Q: The target is a B30.2/SPRY domain-containing protein from Episquamata: FSSLSSSAPTENITLDPDTAHPRLILSEDRKSVRQGEVRQDLPDNPERFDTQTYVLGCEGFTSGRHFWEVTVGSERGWWVGVARKSVKRKGVFSSGPMEGIWVFGKRGGLIRLFSPQVLLPLKRIRVALNYEGGRVSFYDADTAALLRAFPAASFSGETLQPFFYVSAKGHLALSEGRDRQGSRFAAEYASLCHLS

The starting minibinder is: RSLKEELFDDLDDFEEEFKIAGRKERDFMLDVFKKAREIIKTIDDNDELTKKLKEFFEEIAKSDKIKEFGLERFIEEIIEYIDEAAYAVKNQ

A model of the two together, with the target as the first chain:
Amino acid sequence: FSSLSSSAPTENITLDPDTAHPRLILSEDRKSVRQGEVRQDLPDNPERFDTQTYVLGCEGFTSGRHFWEVTVGSERGWWVGVARKSVKRKGVFSSGPMEGIWVFGKRGGLIRLFSPQVLLPLKRIRVALNYEGGRVSFYDADTAALLRAFPAASFSGETLQPFFYVSAKGHLALSEGRDRQGSRFAAEYASLCHLS
Amino acid sequence: RSLKEELFDDLDDFEEEFKIAGRKERDFMLDVFKKAREIIKTIDDNDELTKKLKEFFEEIAKSDKIKEFGLERFIEEIIEYIDEAAYAVKNQ
Repeated sequence: FSSLSSSAPTENITLDPDTAHPRLILSEDRKSVRQGEVRQDLPDNPERFDTQTYVLGCEGFTSGRHFWEVTVGSERGWWVGVARKSVKRKGVFSSGPMEGIWVFGKRGGLIRLFSPQVLLPLKRIRVALNYEGGRVSFYDADTAALLRAFPAASFSGETLQPFFYVSAKGHLALSEGRDRQGSRFAAEYASLCHLS
Repeated sequence: RSLKEELFDDLDDFEEEFKIAGRKERDFMLDVFKKAREIIKTIDDNDELTKKLKEFFEEIAKSDKIKEFGLERFIEEIIEYIDEAAYAVKNQ
């Protein structure tokens, strides 16, 4: 459920480099990610994913309704969604609501779809978070078609952050945020988690 | 796309997650994926392939090693992907 206006404000999400798996290469503006061929020499800090090629967005949500858009690669695996800030960071673990992860995407060549009316290929995904309603939903950003909606969950007391996975040869790019008039936010390096 | 092509792509992506796992988990799961690929190679009928591959992973999910590694839900995800691949190929 959720009727979504194409003019709704969207968040200006950036990727948090302190959470990124060491094989992930983030762009300088923290708006895109791809998997590199080798593991970078990065600290094994507690918040960094060390095995699965995940990364979080900087924004933490504890209330309200939030939307952001992601341009997705066409051939290899990617997931987009939200995760609890408390999500496990080390080792291999499953990616579902019981683990604090709500995602839509594909692994291999197959998109996990819950609506048979959705036509391939997908290029831009809108992620919708309704914190008080406990809902995470995913739309085709170009057609507004509903791609996936999770059953209601309780988020109360938890911070939710944008969540991303890319496989080898995969890539994702975040769209710039838009205000209520649809104007794009200025490019903003100061929106990085640890600099603002 | 054929079911075999979809399943090989799925297994490649699942296997990638284990290439940098701990040695015991990696060695066990790489052997599991090797055996799964052998099943995919030898069965041409899509319904039979789906059935046999699911049965294989269902048995893996019961193993003491999967319980030790805490990977039961991960194996369940693989089984779901097998069903989804079969469904997608049948309806393409």

What is the site like?

A: Much of it lies in loops rich in arginine, including the target's Arg23, Arg39, Arg76, Arg107 and Arg112. Its Trp79, Val92, Met98 and Leu110 offer nonpolar surface. All structures and outcomes here are computed, and none has been checked by experiment.

Q: What does Asp9Thr + Ala88Val do to the starting binder?

A: It makes binding less likely, by the model. Helix 1 loses a negative charge, and both it and helix 5 gain a β-branched residue, a type that helices tend to disfavor. Neither design is placed reliably on the target, so contacts cannot explain the result.

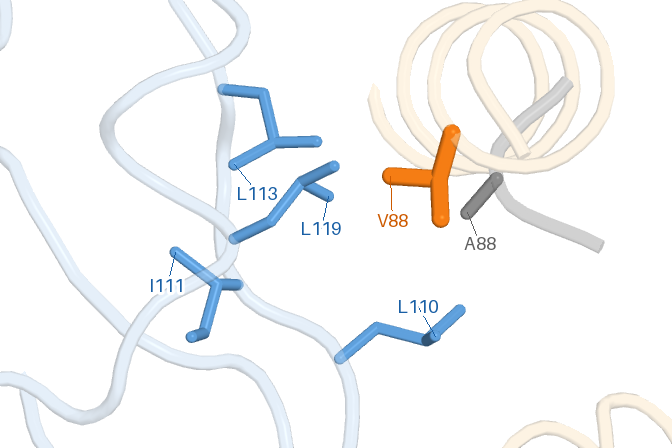
Ala88Val is shown with the old side chain in gray, the new one in orange, and target Leu110, Ile111, Leu113 and Leu119 in blue. Dashes in these pictures mark polar contacts in a single prediction; the description keeps to bonds found in a majority of the models.

Q: And Asp9His alone?

A: This variant is also predicted to be less likely to bind. Losing an acid may be costly against so basic a site, but that is an inference without a dependable pose behind it.

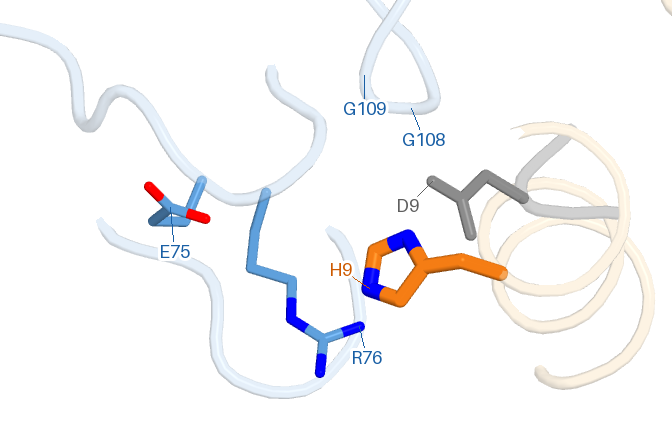
Asp9His is shown with target Glu75, Arg76, Gly108 and Gly109.

Q: How does Asp9Ala + Tyr81Arg fare?

A: The model rates it less likely to bind. Both mutations, in helices 1 and 5, make the binder less negative, which may suit the target's arginines poorly. Its placement remains uncertain.

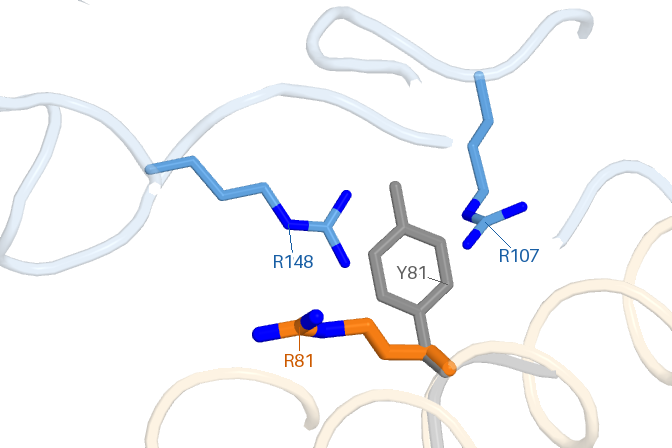
Tyr81Arg appears with target Arg107 and Arg148, with the old binder laid onto the new pose.

Q: What about Leu71Ile + Glu77His?

A: Predicted binding becomes less likely. Helix 5 has one nonpolar side chain reshaped and one acid removed, and there are no trustworthy contacts to say which matters.

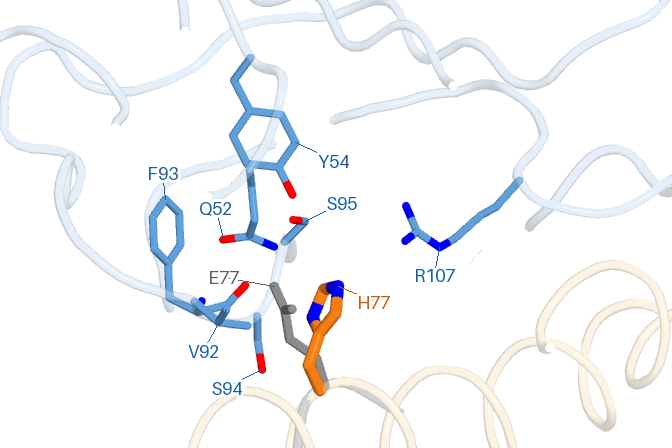
Glu77His appears with target Ser94, Ser95, Arg107 and others, with the old binder superimposed on the new pose.

Q: What happens with Asp10Leu?

A: The modelled chance of binding stays about level, so the start remains the incumbent, the best design so far. Trading this helix 1 acid for a nonpolar side chain leaves the pose unresolved.

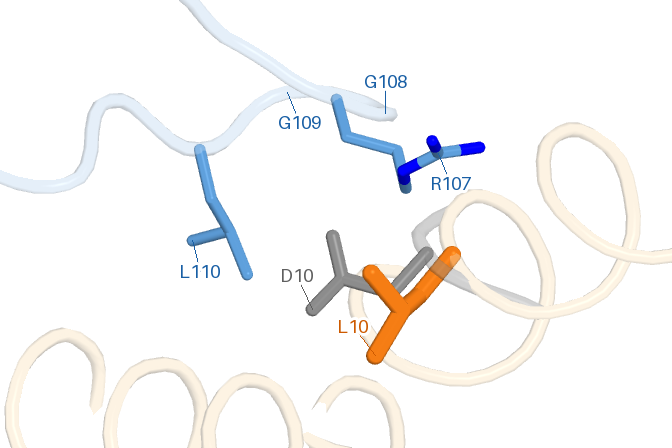
Asp10Leu is drawn with target Arg107, Gly108, Gly109 and Leu110.

Q: And Asp10Ser + Phe14Tyr?

A: It is about as likely to bind as the incumbent, by the model. Helix 1 takes a small polar residue and an extra hydroxyl on an aromatic ring, still without a settled position on the target.

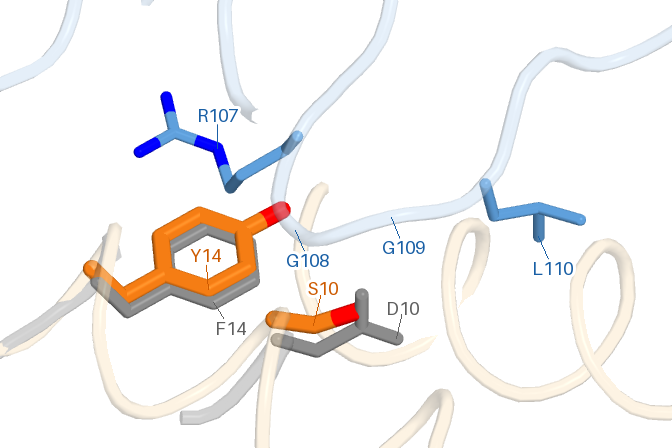
Asp10Ser + Phe14Tyr is drawn with target Arg107, Gly108, Gly109 and Leu110.

Q: How does Glu6Ser + Glu80Ile compare?

A: It comes out less likely to bind in the prediction. Helices 1 and 5 each lose an acid, so charge may be involved, although no reliable contacts support that reading.

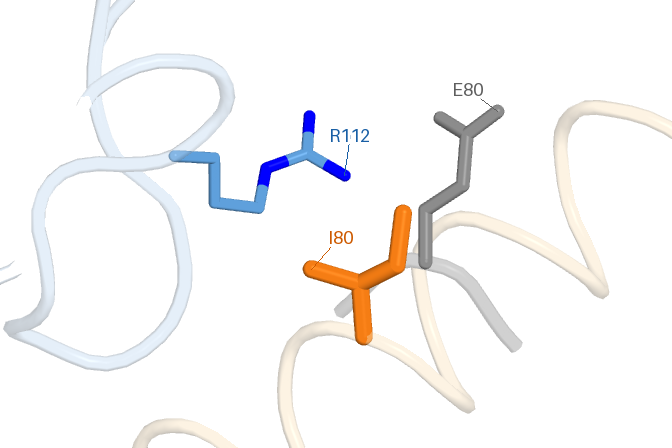
Glu80Ile is shown with target Arg112.

Q: What does Ala21His do?

A: It lowers the predicted likelihood of binding. A binder loop exchanges a methyl group for a larger polar ring, but the docking is too uncertain to show why that hurts.

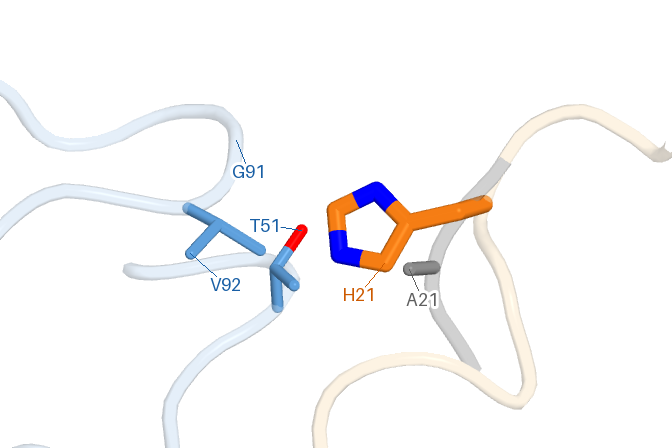
Ala21His is shown with target Thr51, Gly91 and Val92.

Q: What about Glu6His + Phe18Ile?

A: By the model, binding is less likely. Helix 1 gives up both an acid and an aromatic ring, and with the pose undetermined, either could be responsible.

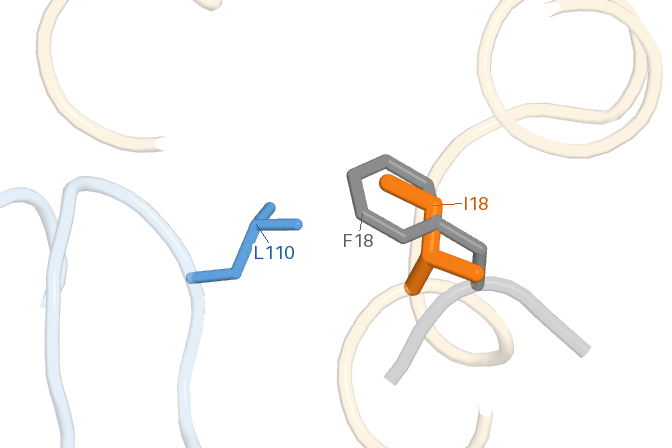
Phe18Ile appears with target Leu110, with the old binder overlaid on the new pose.

Q: And Asp9Ser + Tyr81Asp?

A: The model finds this variant less likely to bind, so the start is still the incumbent. Net charge is unchanged, which suggests that total charge is not the whole story. No dependable contacts explain the loss.

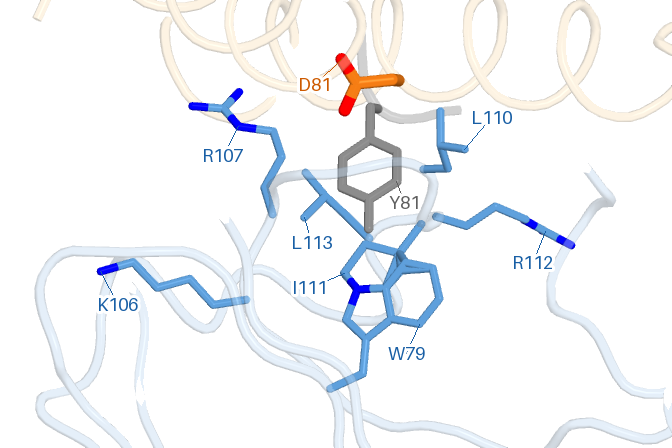
Tyr81Asp is drawn with target residues including Trp79, Arg107, Leu110 and Arg112.

Q: What happens with Ile20Asp?

A: It is far more likely to bind, by the model, and becomes the incumbent. With isoleucine in this loop, the binder has no reliable placement. Its new Asp20 forms salt bridges with target Arg23 and Arg39, hydrogen bonds to target His21, and rests against target Arg39 and Thr51. A carboxylate complements this basic, polar patch as isoleucine cannot, and plausibly anchors the binder.

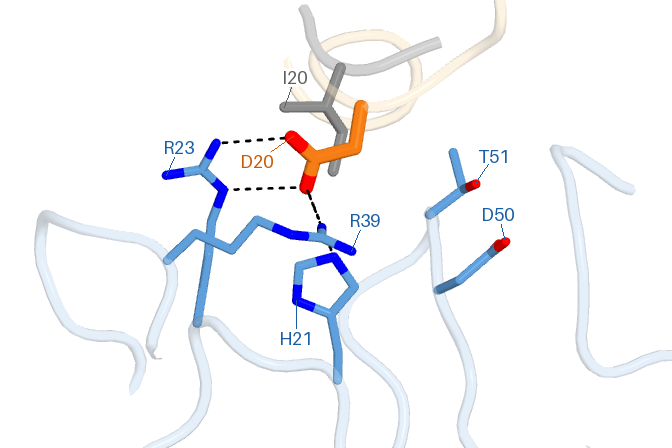
Ile20Asp is shown with target His21, Arg23, Arg39, Asp50 and Thr51.

Q: How does Asp9Ser + Asp20Ser fare on that incumbent?

A: Binding becomes far less likely in the prediction. Binder Ser20 still hydrogen bonds to target Arg23 and Arg39 and touches Thr51, but the salt bridges and the bond to His21 are gone. Binder Asp9 pairs with target Arg76 and lies against Gly108, whereas Ser9 only grazes Gly108 and Gly109.

Neutral hydrogen bonds seem a poor substitute for charge pairs here, though the loss cannot be divided between the two mutations. Both aspartates stay.

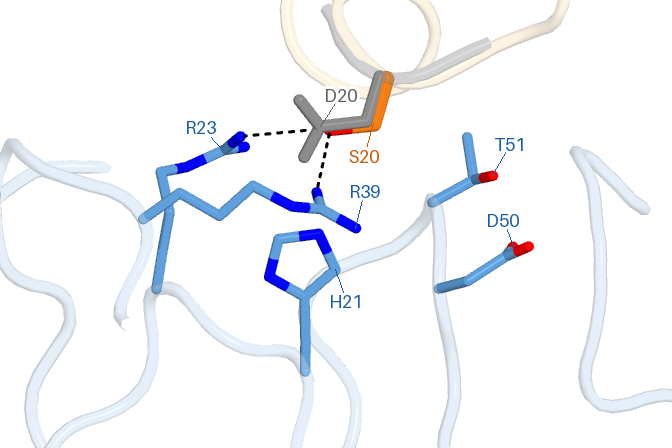
Asp20Ser is shown with target His21, Arg23, Arg39, Asp50 and Thr51.

Q: What does Tyr87Asp do?

A: The predicted likelihood of binding hardly moves, and the mutation is not kept. In helix 5, Tyr87 leans on target Pro116, while aspartate makes no lasting contact. That ring contact appears dispensable.

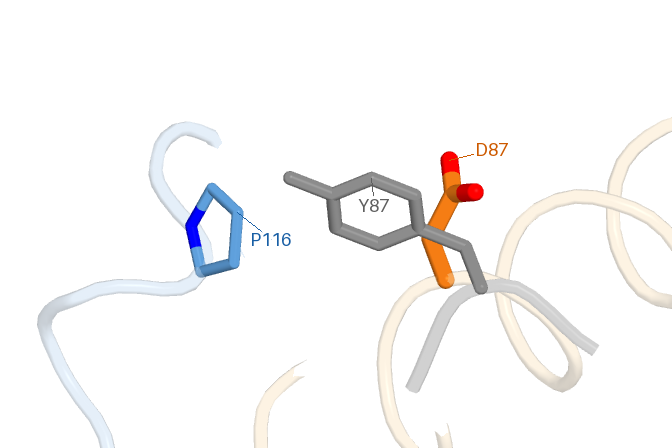
Tyr87Asp is drawn with target Pro116.

Q: And Arg73Lys?

A: This variant is less likely to bind, by the model. Either helix 5 side chain forms a salt bridge with target Glu99, but only arginine also lies against target Met98. Binder Glu77, Tyr81 and Ala88 also lose contacts with target Ser94, Trp79 and Leu110, respectively. Arginine's longer reach and flat end may provide a fit that charge alone does not.

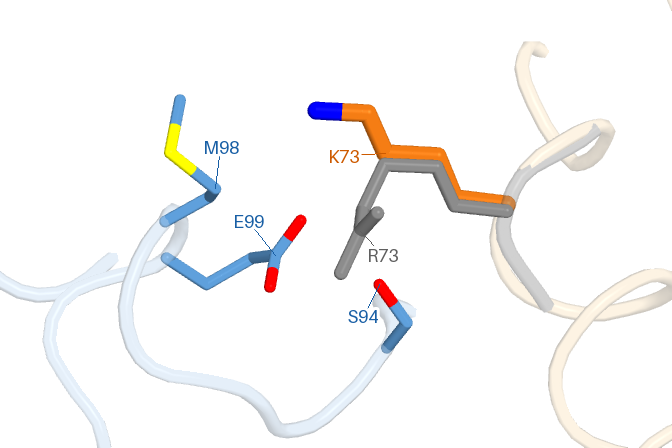
Arg73Lys is shown with target Ser94, Met98 and Glu99.

Q: What about Asp10Glu?

A: The model sees about the same chance of binding, so the incumbent stands. Binder Asp10 only brushes target Arg107 and Gly108, while the longer glutamate reaches a salt bridge with target Arg112. Binder Arg1 and Glu6 gain contacts too, but Tyr81 and Ala88 part from target Trp79 and Leu110. The gains and losses may cancel.

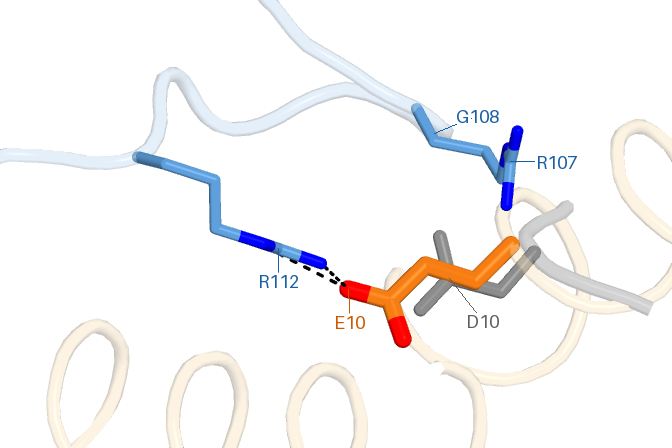
Asp10Glu is drawn with target Arg107, Gly108 and Arg112.

Q: How does Asp10Leu + Phe74Tyr compare?

A: It is predicted to be more likely to bind, and both mutations join Asp20 in the incumbent. Where aspartate makes only glancing contact, binder Leu10 settles against target Arg107 and Leu110, plausibly using the nonpolar part of the arginine. In helix 5, Tyr74 touches target Val92 just as phenylalanine does.

Elsewhere, binder Glu17 meets target Gln52 and binder Glu80 pairs with target Arg112. Binder Glu6 and Ala88 leave target Leu110, and binder Tyr81 leaves target Trp79. Neither mutation can take sole credit, since Asp10Leu alone is seen only in the starting design, where it makes little difference.

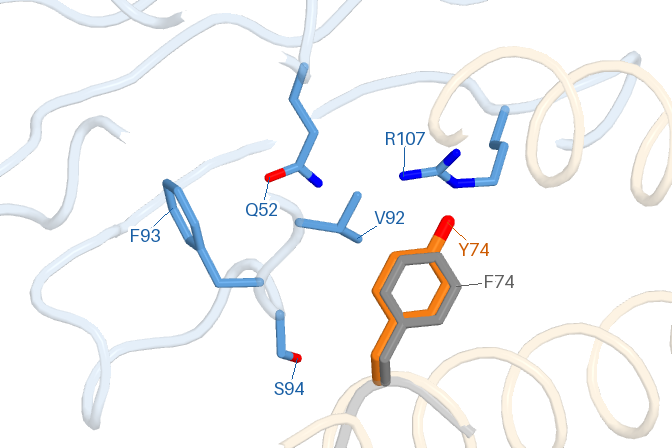
Phe74Tyr is shown with target Gln52, Val92, Phe93, Ser94 and Arg107.

Q: What happens with Glu77Phe?

A: The modelled chance of binding falls, so glutamate stays. From helix 5, Glu77 hydrogen bonds to the backbone and side chain of target Ser95. Phenylalanine instead lies against target Trp79 and Ser94, which apparently does not repay the lost bonds.

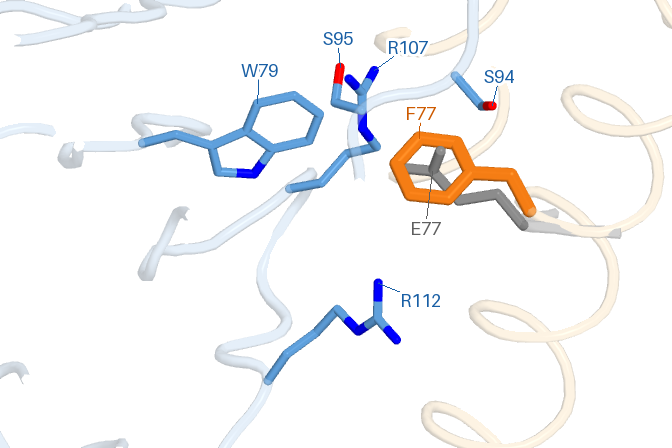
Glu77Phe is shown with target Trp79, Ser94, Ser95, Arg107 and Arg112.

Q: Which design is best overall?

A: The one carrying Asp10Leu + Ile20Asp + Phe74Tyr. It has a confidently predicted interface and, by the model, is far more likely to bind than the start.

Its sequence is: RSLKEELFDLLDDFEEEFKDAGRKERDFMLDVFKKAREIIKTIDDNDELTKKLKEFFEEIAKSDKIKEFGLERYIEEIIEYIDEAAYAVKNQ

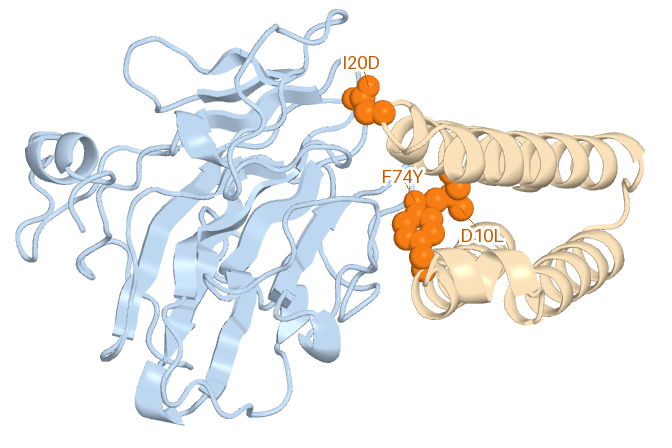
The final complex shows the target in pale blue and the binder in pale orange, with side chains that differ from the start as orange spheres.

Q: What does this target want from a binder?

A: The predictions favor acids placed to meet its arginines. The clearest case is aspartate at binder position 20, facing target His21, Arg23 and Arg39. In the final model, binder Asp13, Glu17 and Glu80 also pair with target Arg76, Arg107 and Arg112, respectively, although no variant tests these individually.

On helix 5, they favor arginine at 73 against target Met98 and Glu99, and glutamate at 77 to hydrogen bond with target Ser95. Nonpolar and aromatic side chains fill out the modelled interface: binder Leu10, Phe14 and Tyr81 around target Arg107, and binder Phe18, Leu71 and Tyr74 around target Val92. Leu10 and Tyr74 are supported as a pair.

The predictions argue against isoleucine at binder position 20, serines at 9 and 20 together, lysine at 73 and phenylalanine at 77. They also favor keeping binder Asp9, since every variant that replaces it fares worse, though most carry a second mutation.